A surface that mixes acidic, basic and nonpolar side chains poses an awkward chemical problem: a binder must cover the nonpolar patches while finding partners for the charges it takes out of water. The target here, the B5 domain of the phenylalanine--tRNA ligase beta subunit from Anaeromyxobacter dehalogenans, presents such a surface on its helices and loops. All structures and binding outcomes below are computational predictions, and none has been measured.

Target sequence: VASPEVRMRWDRPAQVLGMPVSREDARRILLSLGFEERASDGDAVSFGVPSWRVDVSIEEDLVEEIVRTLGYDAIPE

Starting antibody Fv: VH: QITLKESGPTLVKPTQTLTLTCTFSGFSLSTPGVDISWIRQPPGKALEWLALIWHKNVKVNNPSLKSRLTVTKDTSKNQVVLTMTNMDPVDTATYYCARTHLTEDDHYWGQGTLVTVSS VL: DIQMTQSPSSLSTSVGDRVTITCRASQGIDSSLAWYQQKPGKAPKLLIYEANKLQSGVASRFSGSGSGTDFTFTISSLQPEDVATYFCQQRYDYPRTFGQGTKLEIK

Computed backbone of the complex, before any changes:
Amino acid sequence: VASPEVRMRWDRPAQVLGMPVSREDARRILLSLGFEERASDGDAVSFGVPSWRVDVSIEEDLVEEIVRTLGYDAIPE
Amino acid sequence: QITLKESGPTLVKPTQTLTLTCTFSGFSLSTPGVDISWIRQPPGKALEWLALIWHKNVKVNNPSLKSRLTVTKDTSKNQVVLTMTNMDPVDTATYYCARTHLTEDDHYWGQGTLVTVSS
Amino acid sequence: DIQMTQSPSSLSTSVGDRVTITCRASQGIDSSLAWYQQKPGKAPKLLIYEANKLQSGVASRFSGSGSGTDFTFTISSLQPEDVATYFCQQRYDYPRTFGQGTKLEIK
């Protein structure tokens, strides 16, 4: 049985944070947290959600994980 | 002070496996946001990024080299190791290891080591 | 892969001249672009990161601009010690890729 998936637009983290977020950074952060990269269609990507992350079900949940890893030092004042 | 240094053989025969070690000091690979990359430069040609290993154990290889690359780390020895299989004369290059940080404003490179692949 | 096309491939000009080098990405990379200087026999040295931010300890005559796909690197007044090859690199997506380089010489 396939893990649940959450689709995230690649430009969404930068839009929410008001600062640049490369696909490289978004990808490696989510991979490091146990998410699995699935399909991509140029502008968006789907990630498989690890079974212990019942708190992740929408795009904003993935963006929140990225923000937390980047830390406050990387966020514009 | 942050330093990195590449070590390993300088001459490899075709089909052999190359093993290069990056030994670093002044930081830990456990430092948040840090990665170690391997980059090579054939004589007179452009730089080519090979692989990285990130502090959270994410490893990424350049897909153009398929499954030829393996990157591993030994945190207790402050070392990152690149293994590259099935060497060919076109792989002759200077190999560098370099540290980058997720949000940092500086980069650190080793001096590089020339690896020649010939009979 | 994101291809980085750099121009010109070589440039010969005089001390004091303004130097402009361009780099074009095959897709949008926001501002995730770096500029490096490489002198013969040496490892590359980072000059500019995130398209327009000057690395600590780098002379103010160096600058960068652009976003998206088109980027420019500028030396406002060329000095003899600036003879080198200059490379752009994108760090937007894997694999990280470099431009082919611009060899800068003094007449």

Numbering is sequential along each chain and follows no antibody convention. Binder residues are labelled heavy-chain or light-chain, and unlabelled residues belong to the target. Each variant is built on, and compared with, the best design so far, called the working design.

## Variant 1: light-chain S32I/Y94S

Light-chain Ser32 only grazes Ser22, while light-chain Tyr94 rests against Glu24. With both replaced, predicted binding is much stronger, and this becomes the working design. The isoleucine covers Pro20 and Ser22, and the new serine hydrogen bonds to Glu24. Added nonpolar contact and a small donor for the carboxylate may both contribute.

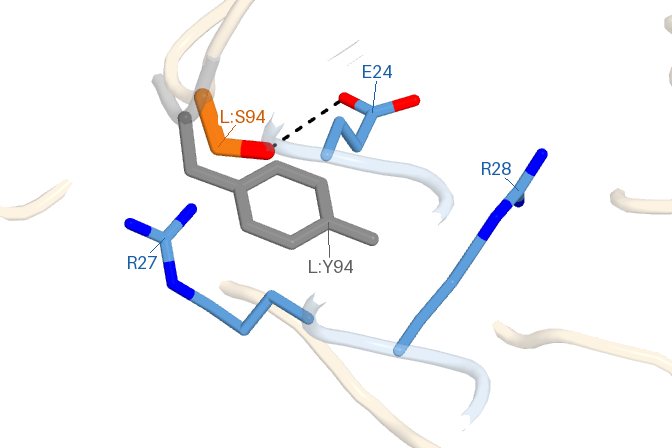
Light-chain Y94S near Glu24, Arg27 and Arg28, with the old side chain gray, the new one orange and target residues blue. These views use one predicted model apiece and draw its polar contacts as dashes; the text counts only contacts that most of the models share.

## Variant 2: heavy-chain D35E/T100G, light-chain I32F

Heavy-chain Asp35 forms a salt bridge with Arg28, heavy-chain Thr100 has no lasting target partner, and light-chain Ile32 covers Pro20 and Ser22. Predicted binding is essentially unchanged, so the working design stands. Glutamate preserves the bridge and phenylalanine also reaches Val21, suggesting that both positions have room for larger residues of similar chemistry.

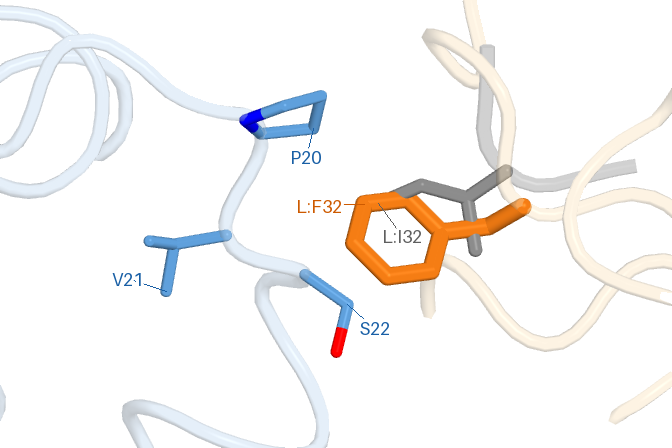
Light-chain I32F beside Pro20, Val21 and Ser22.

## Variant 3: heavy-chain W54E/K56T, light-chain D93Y

Heavy-chain Trp54 lies across Arg28, Ile29 and Ser32. Heavy-chain Lys56 meets Ser32 and pairs with Asp73, while light-chain Asp93 meets Arg23 and pairs with Arg27. Computed binding goes down sharply, and the variant is discarded. Its position on the target is uncertain, but losing a broad aromatic surface and two salt bridges is a plausible cause.

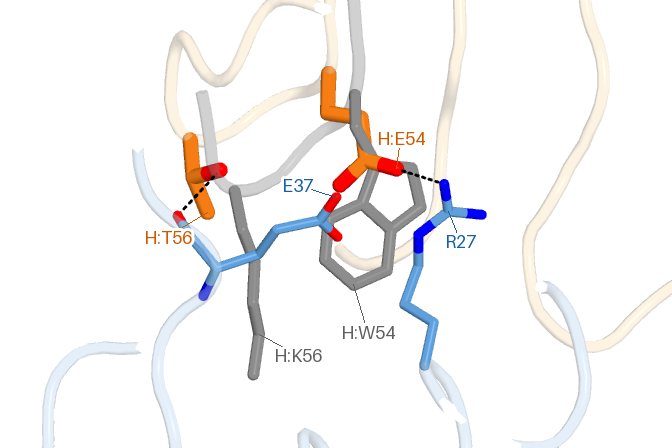
Heavy-chain W54E/K56T with Arg27 and Glu37, the previous binder superimposed on the variant's pose.

## Variant 4: heavy-chain D35E/T103G/E104G

Heavy-chain Asp35 pairs with Arg28, heavy-chain Thr103 touches Ala74, and heavy-chain Glu104 makes no consistent contact. Predicted binding is improved, and all three substitutions are carried forward. The Arg28 bridge persists, the backbone of heavy-chain Gly103 hydrogen bonds to Asp25, and heavy-chain Leu52 and Val60 now meet Arg28. The glycines may let CDR-H3, the third heavy-chain binding loop, settle against the helix, though no substitution is tested alone.

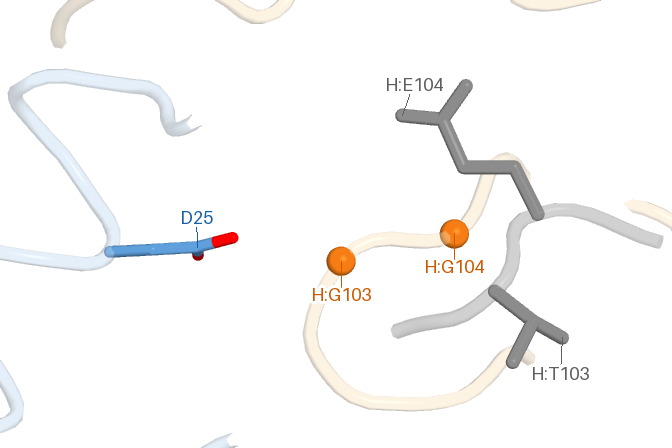
Heavy-chain T103G/E104G near Asp25, the previous binder superimposed on the variant's pose.

## Variant 5: heavy-chain K56T/H101M

Here heavy-chain Lys56 contacts Ser32, and heavy-chain His101 lies against Ile75. The pair of substitutions is predicted to destabilize the complex and is dropped. Threonine hydrogen bonds to Ser32, but methionine finds no partner, and heavy-chain Pro32 and Gly33 release Asp73. A looser hold on the stretch from Asp73 to Ile75 may outweigh the new bond.

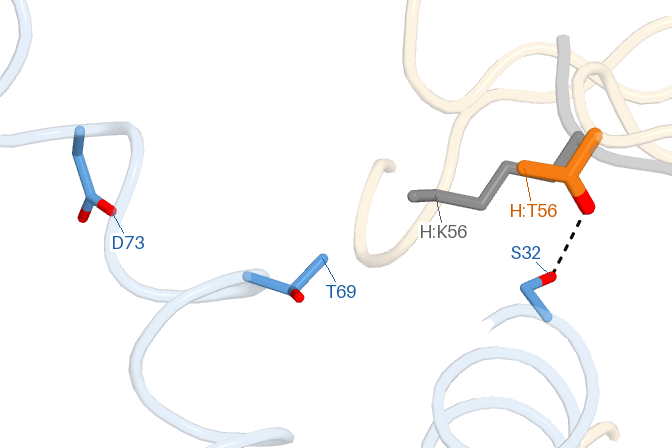
Heavy-chain K56T with Ser32, Thr69 and Asp73.

## Variant 6: heavy-chain G33L/K56T, light-chain D30S

Heavy-chain Gly33 shares a backbone hydrogen bond with Asp73, heavy-chain Lys56 contacts Ser32, and light-chain Asp30 brushes Pro20. Computed binding stays about level, and nothing is adopted. Leucine lies against Asp73 and Ala74, apparently trading the hydrogen bond for side-chain contact, while the other two positions keep their partners.

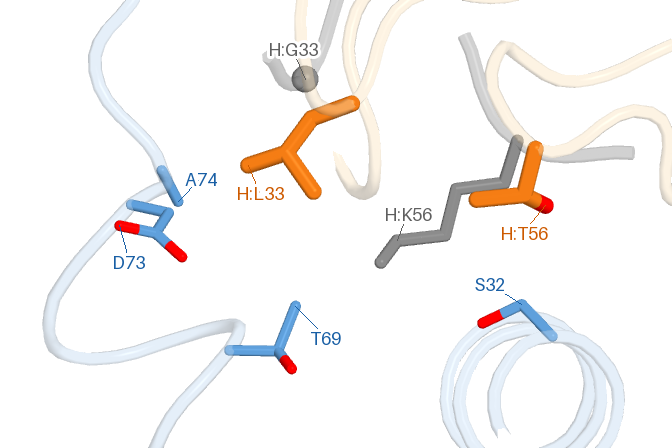
Heavy-chain G33L/K56T with Ser32, Thr69, Asp73 and Ala74.

## Variant 7: heavy-chain L102N, light-chain I32N

Heavy-chain Leu102 nestles among Asp25, Leu70 and Asp73, and light-chain Ile32 spans Pro20 to Ser22. The variant is far inferior by the score and is set aside. Heavy-chain Asn102 hydrogen bonds to Arg28 but loses the leucine's contacts, and light-chain Asn32 only skims Ser22. Polar amides seem to be poor replacements for hydrocarbon at one or both sites.

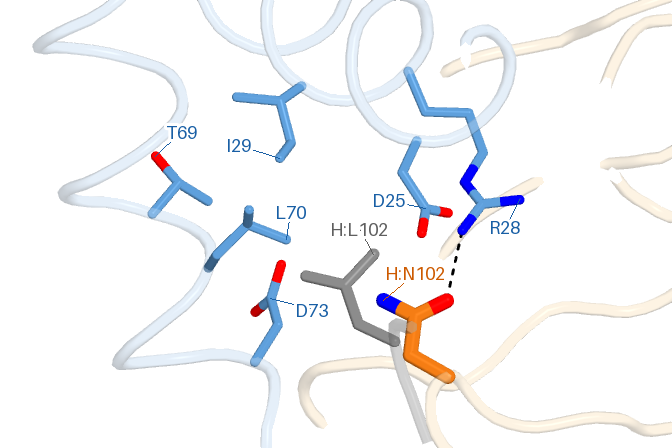
Heavy-chain L102N among Asp25, Arg28, Ile29, Leu70 and Asp73.

## Variant 8: heavy-chain R99Y, light-chain S94Y

Heavy-chain Arg99 forms a salt bridge with Glu77, and light-chain Ser94 hydrogen bonds to Glu24. With two tyrosines, predicted binding is much weaker, and neither is kept. The complex cannot be modelled reliably. Both carboxylates lose their former partners, which may explain the decline, although the starting design did accommodate light-chain Tyr94.

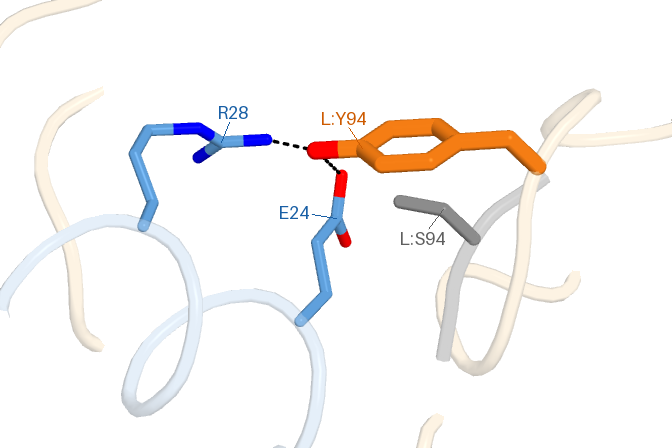
Light-chain S94Y with Glu24 and Arg28.

## Variant 9: heavy-chain H101N, light-chain R91N

Heavy-chain His101 touches Ile75, and light-chain Arg91 pairs with Asp25. Predicted binding is greatly reduced, leaving the working design in place. Heavy-chain Asn101 disengages, and light-chain Asn91 scarcely reaches Ser22 and Glu24. Short, neutral asparagine probably replaces neither the ring's surface nor the arginine's reach and charge.

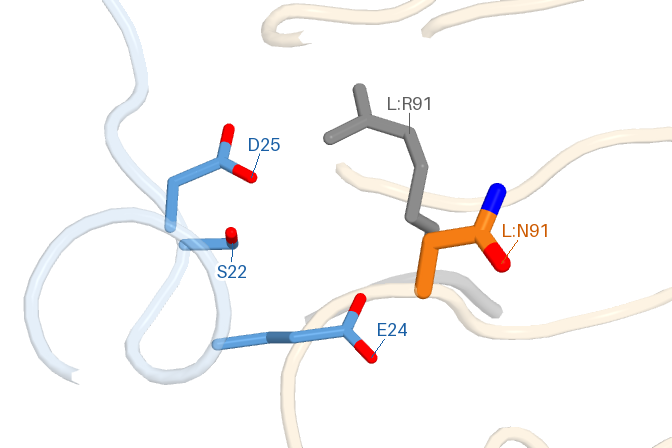
Light-chain R91N near Ser22, Glu24 and Asp25.

## Variant 10: heavy-chain T100G/H107D

Neither heavy-chain Thr100 nor heavy-chain His107 consistently touches the target. The variant is slightly superior by the score and becomes the working design. The new residues make no lasting contact either, so the contacts do not explain this small gain.

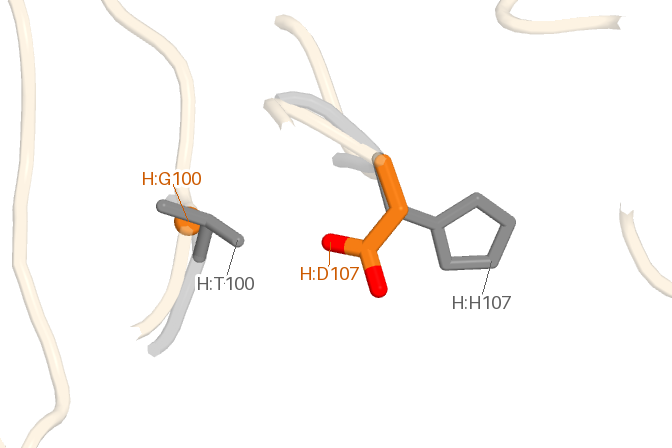
Heavy-chain T100G/H107D, with no target residue near enough to draw.

## Variant 11: heavy-chain K56S/R99N/L102D

Heavy-chain Lys56 now meets Ser32 and pairs with Asp73, heavy-chain Arg99 pairs with Glu77, and heavy-chain Leu102 contacts Asp25, Ile29, Leu70 and Asp73. These substitutions are predicted to destabilize the complex severely and are rejected. No dependable binding geometry emerges. Removing two positive charges and placing a carboxylate between two target aspartates probably turns attraction into repulsion.

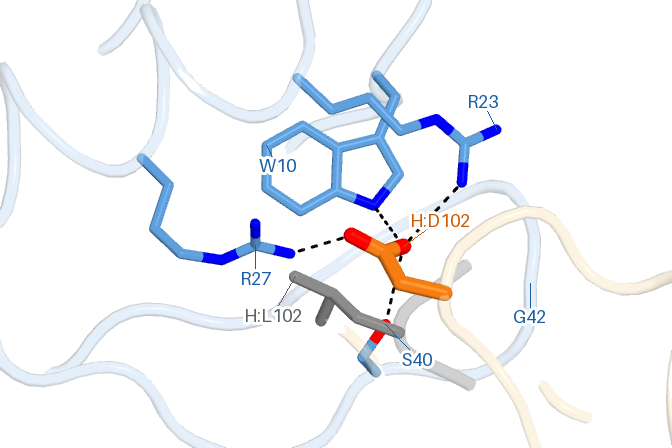
Heavy-chain L102D with Trp10, Arg23 and Arg27, the previous binder superimposed on the variant's pose.

## Variant 12: heavy-chain G33L/G103F

Heavy-chain Gly33 and Gly103 hydrogen bond through their backbones to Asp73 and Asp25, respectively. Computed binding goes down steeply, so the glycines stay. The antibody adopts a different pose, with leucine against Glu64, Val67 and Arg68, and phenylalanine against Val16, Glu60, Val63 and Glu64. Because variant 6 tolerates heavy-chain G33L, the bulky phenylalanine is the likelier cause.

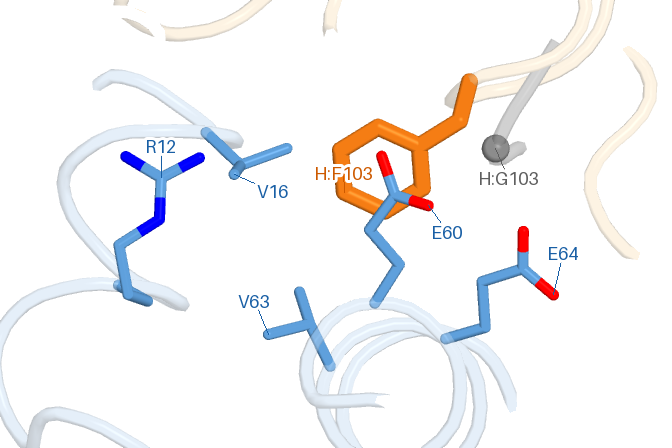
Heavy-chain G103F with Val16, Glu60, Val63 and Glu64, the previous binder superimposed on the variant's pose.

## Variant 13: heavy-chain L102I/G104L, light-chain D30S

Heavy-chain Leu102 sits among Asp25, Ile29, Leu70 and Asp73, heavy-chain Gly104 has no regular partner, and light-chain Asp30 grazes Pro20. The variant is about equal by the score and is not retained. Isoleucine keeps the leucine's contacts and adds Arg28, while the other two positions remain peripheral. The exact branching of this nonpolar side chain appears to matter little.

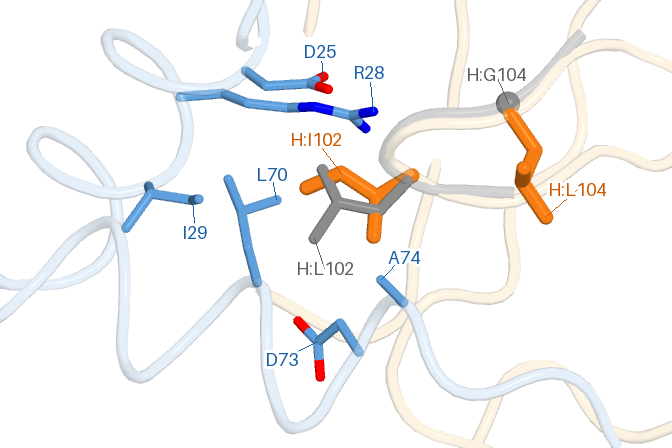
Heavy-chain L102I/G104L with Asp25, Arg28, Ile29, Leu70 and Asp73.

## Variant 14: heavy-chain V58Y/L102V

Heavy-chain Val58 touches Arg28, Leu31 and Ser32, and heavy-chain Leu102 reaches Ile29 and Leu70 between Asp25 and Asp73. Predicted binding hardly changes, and the working design stands. Tyrosine retains Arg28 and Leu31, while the new valine exchanges Ile29 and Leu70 for Arg28 and Ala74. A smaller aliphatic residue thus seems acceptable, at least in this combination.

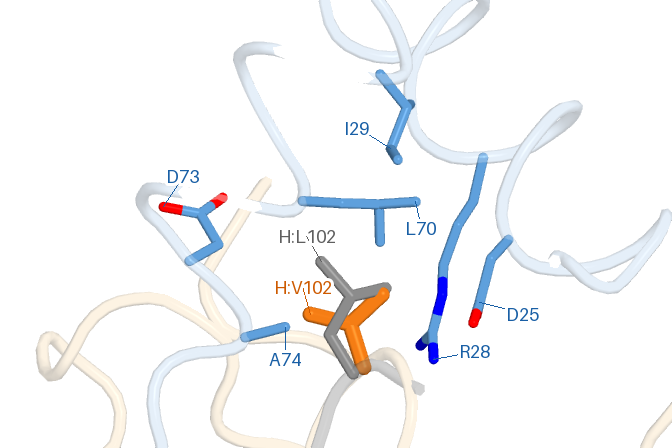
Heavy-chain L102V with Asp25, Arg28, Ile29, Leu70, Asp73 and Ala74.

## Variant 15: heavy-chain K56T/H101R, light-chain D30S

Heavy-chain Lys56 engages Ser32 and Asp73, heavy-chain His101 rests on Ile75 and hydrogen bonds to its backbone, and light-chain Asp30 brushes Pro20. Predicted binding is probably weaker, and the variant is left behind. Threonine loses the Asp73 salt bridge, arginine only skims Ile75 to Glu77, and serine still brushes Pro20. Either heavy-chain change could be responsible.

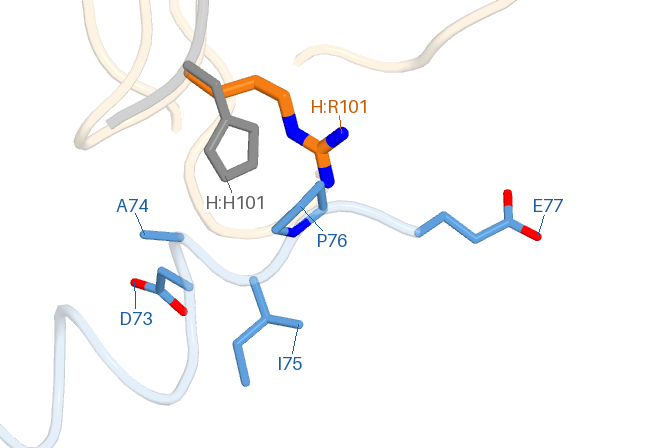
Heavy-chain H101R beside the segment from Asp73 to Glu77.

## Variant 16: heavy-chain V60L/H101M

Heavy-chain Val60 contacts Glu24 and Arg28, and heavy-chain His101 holds Ile75. Computed binding is roughly the same, and neither substitution is adopted. Leucine retains only Glu24, and methionine just reaches Asp73. The histidine's contacts therefore appear dispensable here, which cautions against blaming heavy-chain H101M alone in variant 5.

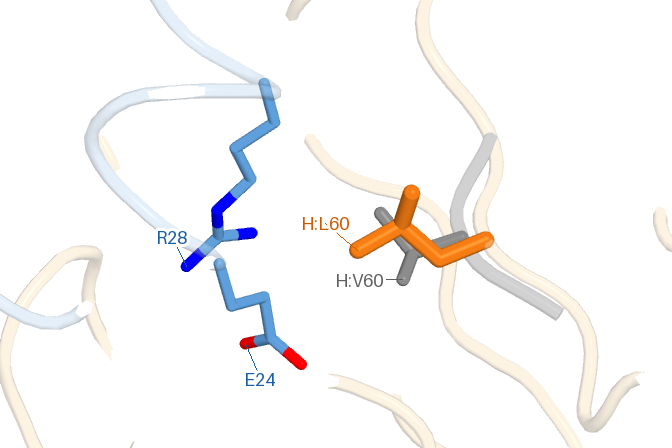
Heavy-chain V60L with Glu24 and Arg28.

## Variant 17: heavy-chain E35Q/V60H

Heavy-chain Glu35 forms a salt bridge with Arg28, while heavy-chain Val60 lies against that arginine and Glu24. Predicted binding is reduced, and the working design is kept. Glutamine offers Arg28 only a neutral hydrogen bond, and histidine touches Arg28 but not Glu24. The lost charge may matter because light-chain Arg96 also sits near Arg28 in the working design.

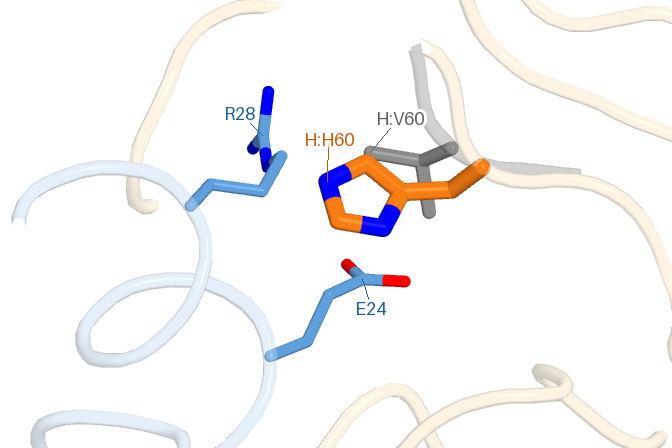
Heavy-chain V60H with Glu24 and Arg28.

## Variant 18: heavy-chain K56T, light-chain R96K

Heavy-chain Lys56 meets Ser32 and pairs with Asp73, and light-chain Arg96 forms a salt bridge with Glu24 close to Arg28. The variant is far inferior by the score and is discarded. Threonine keeps only Ser32, and the new lysine loses hold of the target. Both bridges disappear, and lysine's amine may be unable to reproduce the reach and geometry of arginine's guanidinium group.

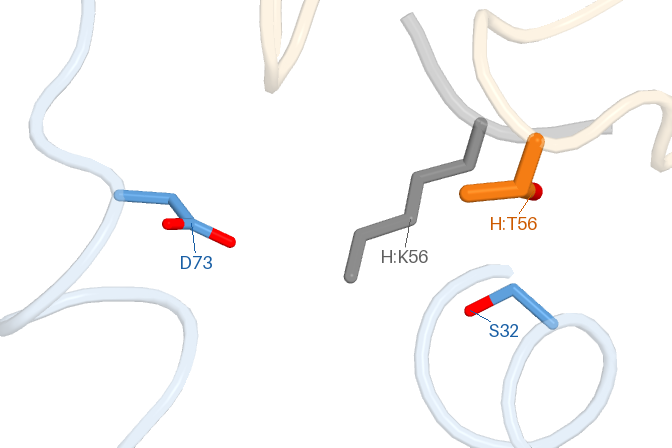
Heavy-chain K56T with Ser32 and Asp73.

## What the target asks of a binder

The best design overall is variant 10, which carries heavy-chain D35E/T100G/T103G/E104G/H107D and light-chain S32I/Y94S. Its predicted binding is much stronger than that of the starting design, and its interface is modelled with confidence.

Final sequence: VH: QITLKESGPTLVKPTQTLTLTCTFSGFSLSTPGVEISWIRQPPGKALEWLALIWHKNVKVNNPSLKSRLTVTKDTSKNQVVLTMTNMDPVDTATYYCARGHLGGDDDYWGQGTLVTVSS VL: DIQMTQSPSSLSTSVGDRVTITCRASQGIDSILAWYQQKPGKAPKLLIYEANKLQSGVASRFSGSGSGTDFTFTISSLQPEDVATYFCQQRYDSPRTFGQGTKLEIK

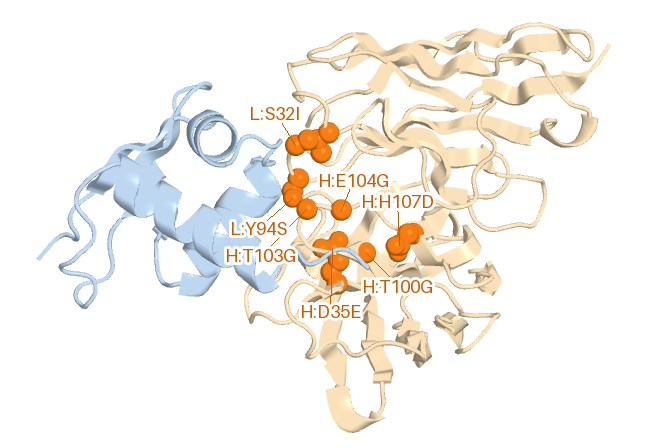
The final complex, with the target pale blue, the binder pale orange and side chains that differ from the start as orange spheres.

The predictions favor surrounding Arg28 with an acid at heavy-chain position 35 and the nonpolar surfaces of heavy-chain Leu52, Trp54, Val58 and Val60. They favor light-chain Ser94 and Arg96 facing Glu24, with light-chain Tyr92 bonding to the backbone of Arg23 and Glu24. Further salt bridges join light-chain Asp93 to Arg27, heavy-chain Lys56 to Asp73 and heavy-chain Arg99 to Glu77. Light-chain position 32 suits a sizeable nonpolar residue, heavy-chain position 102 an aliphatic one, and heavy-chain position 103 a glycine whose backbone can approach Asp25.

Because the substitutions come in groups, warnings about single positions remain inferences. The predictions disfavor polar residues in place of heavy-chain Trp54, heavy-chain Leu102 or light-chain Ile32, bulk at heavy-chain position 103 or light-chain position 94, and removal of the salt bridges. They also favor keeping light-chain Arg91 and Arg96, even though both lie near the like charge of Arg28.